Mutating a minibinder against a proteasome assembly chaperone 4 family protein

The starting design is a 64-residue minibinder that lies along a strand and a helix of its target, a proteasome assembly chaperone 4 family protein from Phascolarctobacterium.

Starting design: MKKYISKNGTSIGKDENGNIYLSWPADLDDKEIYEGLKELYEKYGDEFDEDILKIILKLIKKFQ

Target: MKSFVLASGELPYMISAYIILCGDDMIIVISGGEKEHVGAVALGSPRPSLENSKNISSNASLLCLLGHKDDILAREAALRLSRKYNKNVVVTVGIHIDRATGDDLKEVEKNFHVILNMIEDMMVAI

In silico complex, binder last:
């Protein structure tokens, strides 16, 4: 299986992604903050759009373990990537900052979206 | 493990398992990413293996 590692941002807000290409499917671990963990898991599964069968839509199945924000981010990544690539995509997210402020959360969200863009950039380059 | 880092923090390389590593600061725009990737290629291109070379050249094209 092919795999690659992406990172963006600076500590303590750095977001890292470890990507495994499993046949036609993707498995992605996204982590950040002060301690590695898993807060949520999302499975994005592509399907033909009900409104137009030539378009690709996706569904997400979600397991929320800890923080509400991890589940929102995991769902967002799984839906975006599964729709874009017409692939099953598993995403785990674990991002923890003790006593996070609103500014901390904004920085994390920025770095998370940069990581999603970098995943797409790498898919173009491989 | 070999990682190459530009002045603006753009980085490419491989880890111990041969996985491609790519990183850059979150606040770089496309022009800055391009400049960092171009610096890496110009400065370290002769050291790149085939996998890194293929990827960095495609990324340079994308951000050009």
């Amino acid at each position: 299986m092919k795999s690659f590692v992406l990172a963006s941002g600076e500590l303590p807000y750095m977001i890292s992604a470890y990507i495994i290409l499993c046949g036609d499917d993707m498995i992605i671990v996204i982590s950040g903050g002060e301690k590695e963990h898993v807060g949520a898991v999302a499975l994005g599964s592509p399907r033909p759009s009900l409104e137009n069968s030539k378009n690709i839509s996706s569904n997400a199945s979600l397991l929320c373990l800890l923080g509400h924000k991890d589940d929102i981010l995991a769902r967002e990544a799984a839906l975006r990537l599964s729709r874009k690539y017409n692939k099953n995509v598993v995403v785990t997210v674990g991002i923890h900052i003790d006593r996070a402020t609103g500014d901390d959360l904004k920085e994390v969200e920025k770095n998370f979206h940069v990581i999603l863009n970098m995943i797409e950039d790498m898919m173009v380059a491989i | 493990m070999k990682k190459y880092i530009s002045k603006n923090g753009t980085s490419i390389g491989k880890d111990e398992n041969g996985n491609i590593y790519l990183s850059w600061p979150a606040d770089l725009d496309d022009k800055e990413i391009y400049e960092g990737l171009k610096e890496l290629y110009e400065k370290y291109g002769d050291e790149f293996d085939e996998d890194i070379l293929k990827i960095i050249l495609k990324l340079i094209k994308k951000f050009q």

The binder's third strand, N19 to W24, pairs with the target strand running from S3 to S8, and A26 follows in a loop. The binder's second helix sets I55, K58, L59, K62 and F63 against the target helix that carries M118, D121, M122 and A125. All structures and binding outcomes here are computed, not measured. Each round mutates the current lead, initially the starting design, and is compared with it.

Round 1 is K62Y, a change predicted to decrease the binder's affinity sharply. K62 in the binder's second helix rests against target D121 and forms a salt bridge with it. With tyrosine there, the model finds no reliable placement for the binder. Losing the positive partner of D121 is a plausible cause, though the ring's bulk may also matter.

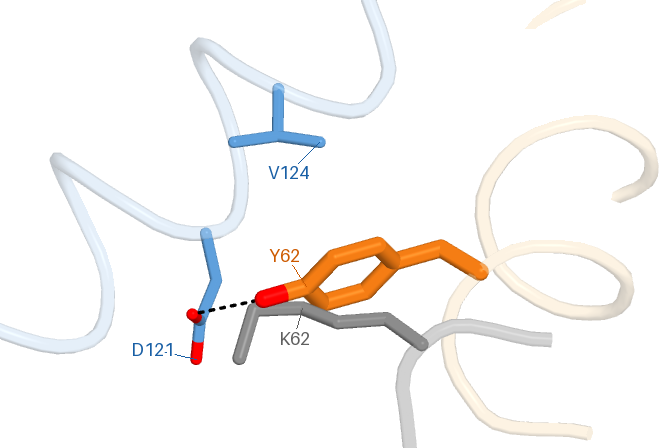
K62Y beside target D121 and V124, with the old side chain in gray, the new one in orange and target residues in blue. Each close-up shows one of several predicted models, with close polar atoms joined by dashes; only those that persist from model to model count as bonds in the text.

In round 2, I20M is a predicted loss for binding. Both side chains allow the backbone hydrogen bonding to target V5, but isoleucine touches target M122, while methionine meets F4 instead. The branched isoleucine probably suits this strand position better than a long, flexible chain.

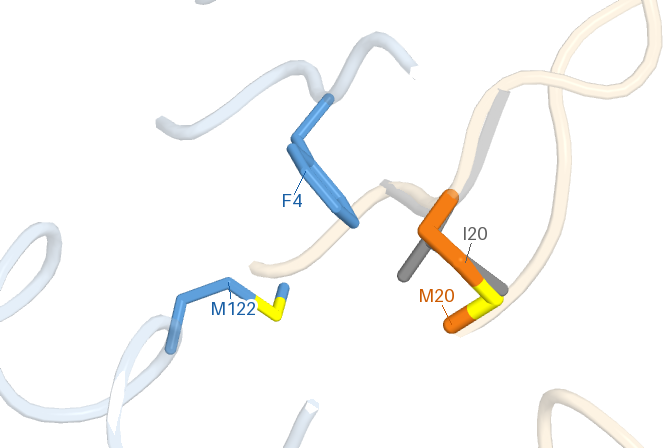
I20M with target F4 and M122.

If the binder takes K58Y in round 3, it is expected to bind far less strongly. The lysine lies against target A125, and tyrosine extends that contact to V124. However, binder L59 loses target D121 and A125, and binder F63 loses D121. The ring seems to make its own contact at the cost of unseating the rest of the helix.

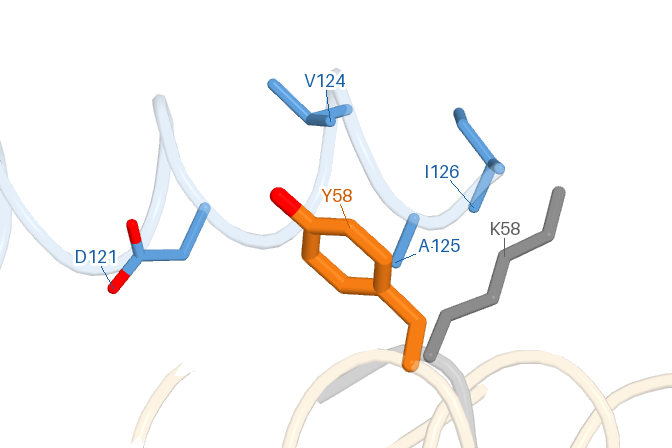
K58Y with target D121, V124, A125 and I126.

Following A26P in round 4, the target is predicted to be bound better than by the current lead. The backbone of this loop alanine hydrogen bonds to target S8. Proline gives up that bond but nestles against target G9, K110 and N111, and binder Y21 gains contact with target A7. The ring likely adds surface while stiffening the loop. A26P is carried forward.

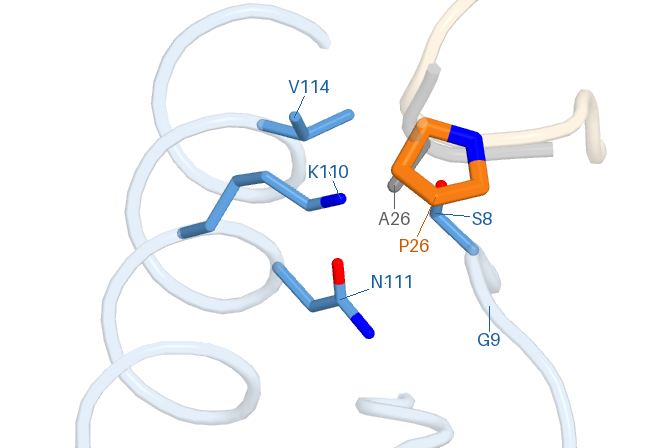
A26P with target S8, G9, K110, N111 and V114.

With N19T in round 5, the binder is expected to bind more tightly. In the current lead, N19 hydrogen bonds to target S3 and Y18. Threonine drops Y18, keeps S3 and adds contact with target F4. Next door, binder I20 gains backbone pairing with S3 and trades M122 for F4, while binder Y21 lets go of A7. Threonine favors strand geometry, which may explain the longer pairing. The current lead now carries A26P+N19T.

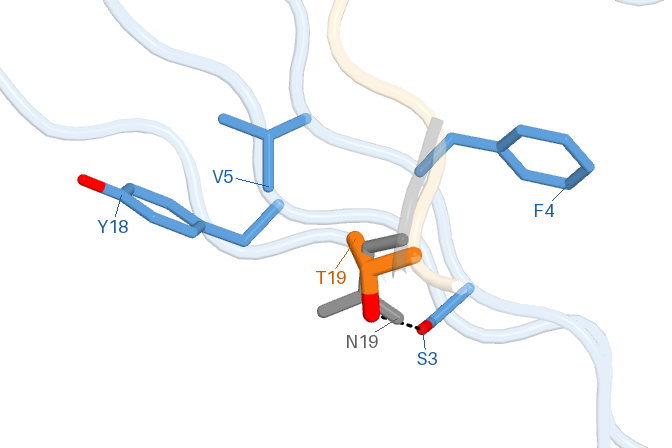
N19T with target S3, F4, V5 and Y18.

Round 6 brings D27Q, a change predicted to leave affinity about the same. In the current lead, loop residue D27 forms a salt bridge with target K110, whereas glutamine finds no lasting partner. Binder P26 picks up target V114, and some contacts with target M122 and D121 lapse. The bridge appears dispensable, perhaps because water competes for it. D27 stays.

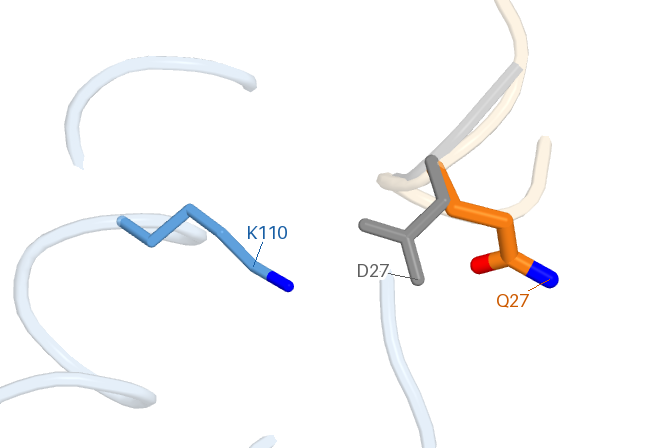
D27Q with target K110.

In round 7, F63W is a large predicted loss for binding. Either ring touches target D121 from the binder's second helix, but with tryptophan, binder L22 no longer reaches target M118. The larger ring may disturb the way the binder's helix and strand fit together over the target.

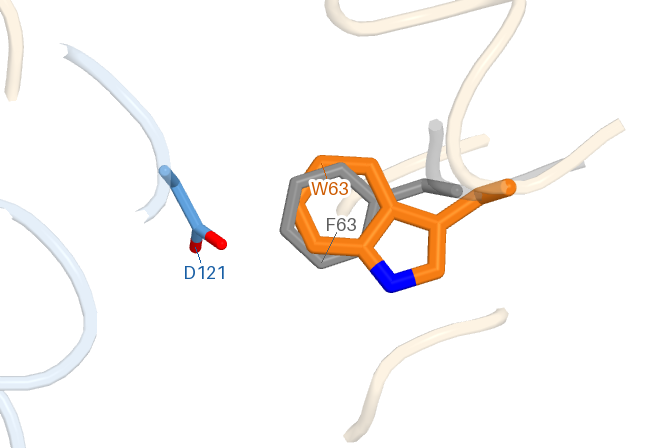
F63W with target D121.

If the same position becomes leucine, F63L in round 8, the binder should hold the target less strongly, according to the prediction. Leucine keeps no consistent contact with the target, leaving D121 without this neighbor. With both a larger and a smaller replacement faring worse, phenylalanine looks like the best fit of the three.

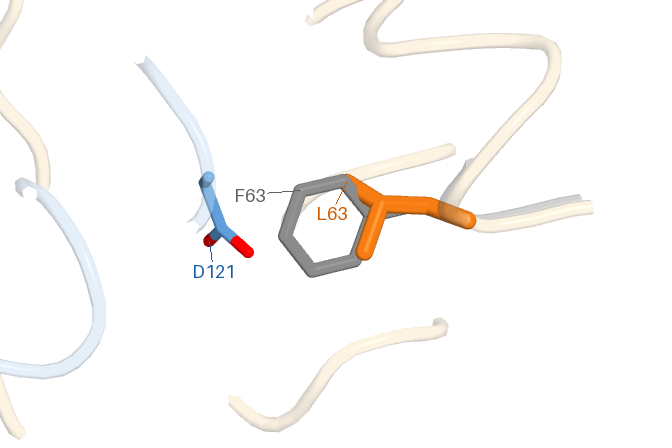
F63L with target D121.

Following K54T in round 9, the target is expected to be bound about as well as by the current lead. K54, in the binder's second helix, only grazes target A125 and I126, and threonine just brushes A125. Binder L22 and I55 lose contact with target M122 at no evident cost. The lysine seems to contribute little, but the mutation is not kept.

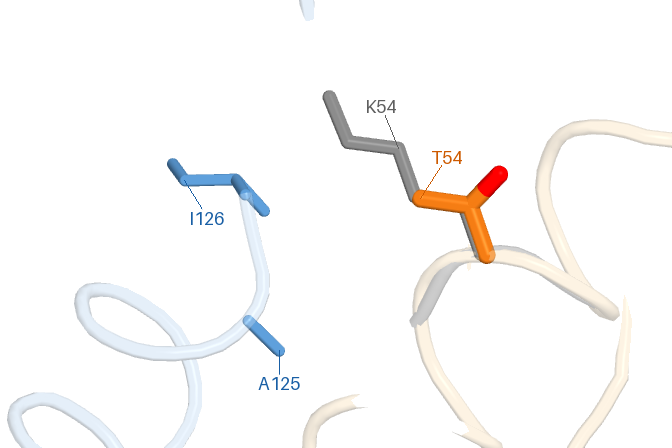
K54T with target A125 and I126.

With L22P in round 10, the binder is expected to bind far less tightly. L22 sits mid-strand, pairing its backbone with target V5 and A7 and pressing its side chain against L6, M118 and M122. The proline variant yields no trustworthy complex. Proline lacks an amide hydrogen and bends strands, so it probably breaks the pairing as well as removing leucine's hydrophobic reach.

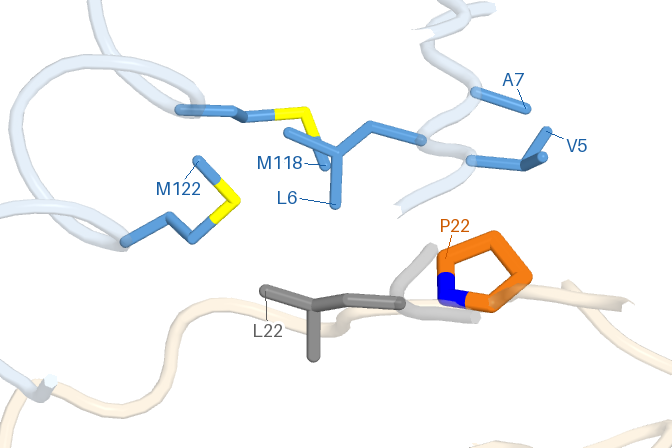
L22P with target V5, L6, A7, M118 and M122.

Round 11 is K54W, a change computed to lower affinity greatly. Where lysine hardly meets the target, tryptophan lies against target K2, F4 and I126, and binder P26 and K62 gain target V114 and A125, respectively. But binder W24 loses backbone pairing with target A7, L22 loses M118, and P26 loses N111. Since threonine is tolerated here, the likely trouble is bulk that shifts the binder away from its central contacts.

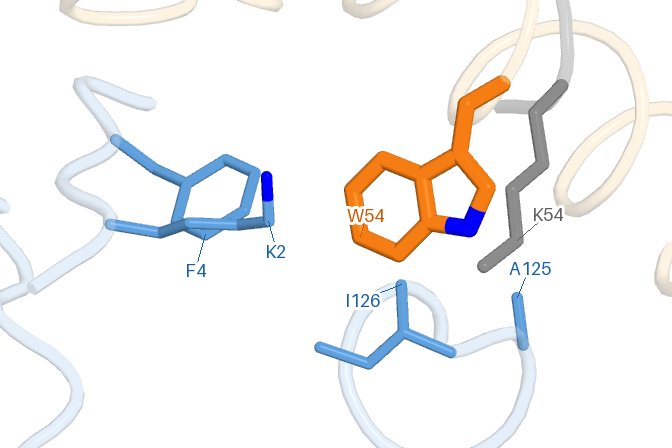
K54W with target K2, F4, A125 and I126.

In round 12, Y21N is predicted to be roughly neutral for binding. Asparagine touches target V5 just as tyrosine does, although neighboring binder I20 loses its backbone bond to target S3. This strand position apparently does not need a large ring. The current lead is unchanged.

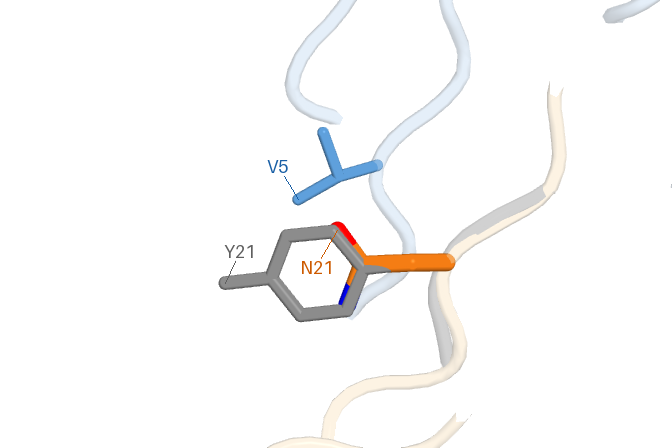
Y21N with target V5.

If the binder takes I55W in round 13, the model expects much weaker binding. From the second helix, isoleucine fits against target M122, A125 and I126. Tryptophan keeps only A125 of these and reaches F4 instead. Binder L22 also loses M122, and binder L59 and K62 lose their packing against target D121. The ring is probably too big for this hydrophobic spot and pushes the helices apart.

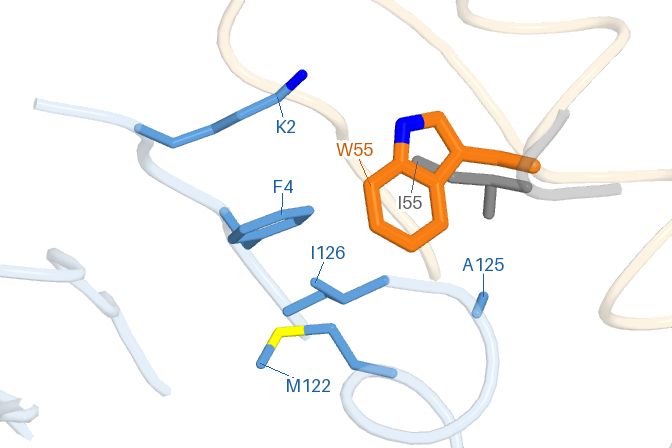
I55W with target K2, F4, M122, A125 and I126.

Following L59M in round 14, predicted binding is worse than for the current lead. Methionine retains leucine's contacts with target D121 and A125 and adds M122. Meanwhile, binder L22 and I55 both lose M122, and I55 also loses A125. The longer chain seems to displace its neighbors from a surface they already cover.

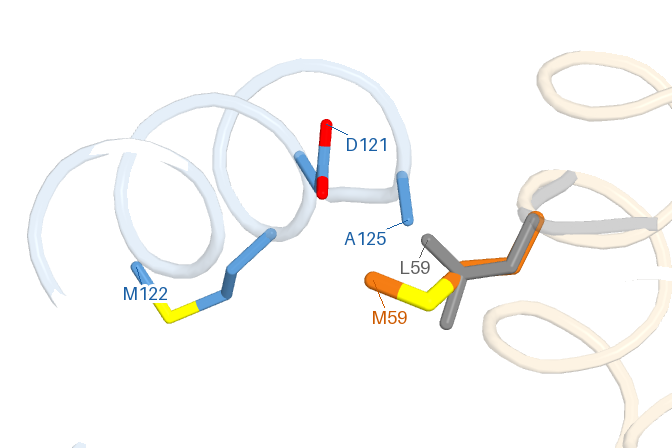
L59M with target D121, M122 and A125.

With Y21H in round 15, the binder is expected to bind about as tightly as before. Like asparagine, histidine preserves the contact with target V5, while binder I20 loses its backbone bond to target S3. This again suggests a permissive position, and Y21 stays.

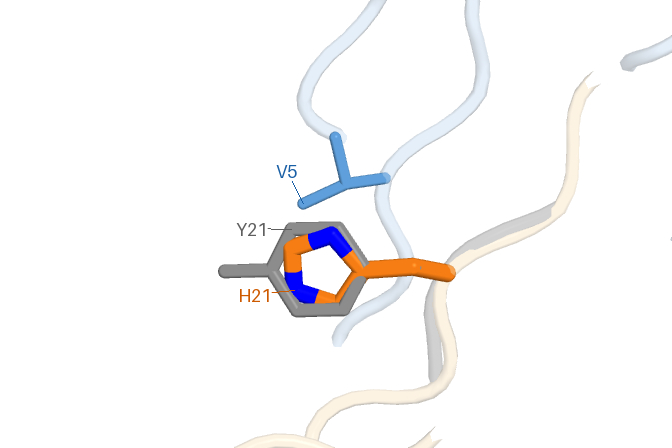
Y21H with target V5.

Round 16 is K58R, a change predicted to make little difference to affinity. Arginine keeps lysine's contact with target A125 and adds hydrogen bonds to the backbone of A125 and I126. These bring no clear gain, possibly because the target's chain end is exposed and mobile. Unlike tyrosine, this flexible, positive side chain leaves the other helix contacts intact. It is not carried forward.

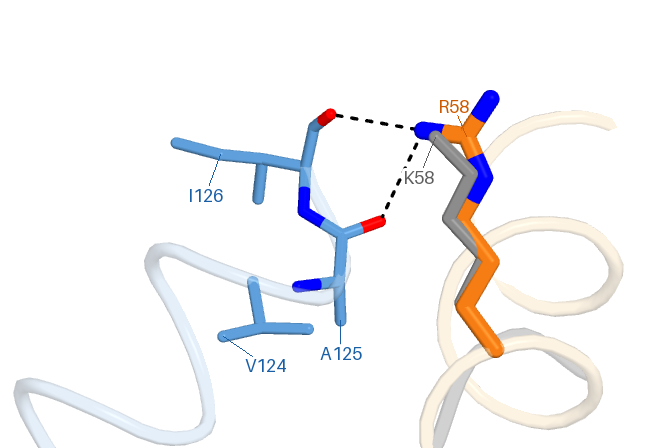
K58R with target V124, A125 and I126.

The best design overall is A26P+N19T, with a confidently modeled interface and predicted binding far better than that of the starting design.

Final design: MKKYISKNGTSIGKDENGTIYLSWPPDLDDKEIYEGLKELYEKYGDEFDEDILKIILKLIKKFQ

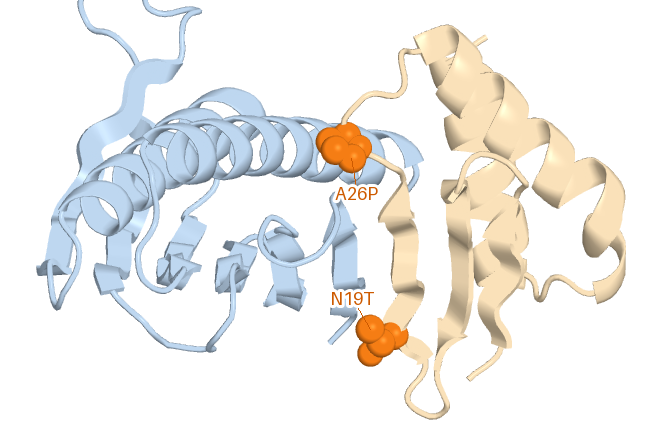
The final complex, with the target in pale blue, the binder in pale orange and the side chains that differ from the start as orange spheres.

For this target, the predictions favor a binder strand that pairs without interruption along target S3 to S8. On the binder, that means strand-friendly threonine at 19, isoleucine rather than methionine at 20, and leucine at 22 to reach target L6, M118 and M122. S23 and W24 complete the pairing, though neither is varied here. Proline is favored at loop position 26, against target G9 and N111, but should be avoided at 22 within the strand.

Against the target helix, the predictions favor compact hydrophobic residues at binder positions 55 and 59, isoleucine and leucine, along with lysine at 62 and phenylalanine at 63 beside target D121. Position 58 accepts lysine or arginine, and positions 21, 27 and 54 tolerate the polar replacements tried. The main thing to avoid is added aromatic bulk on the binder's second helix: tryptophan at 54, 55 or 63 and tyrosine at 58 or 62 all weaken predicted binding greatly, even where the ring makes new contacts of its own.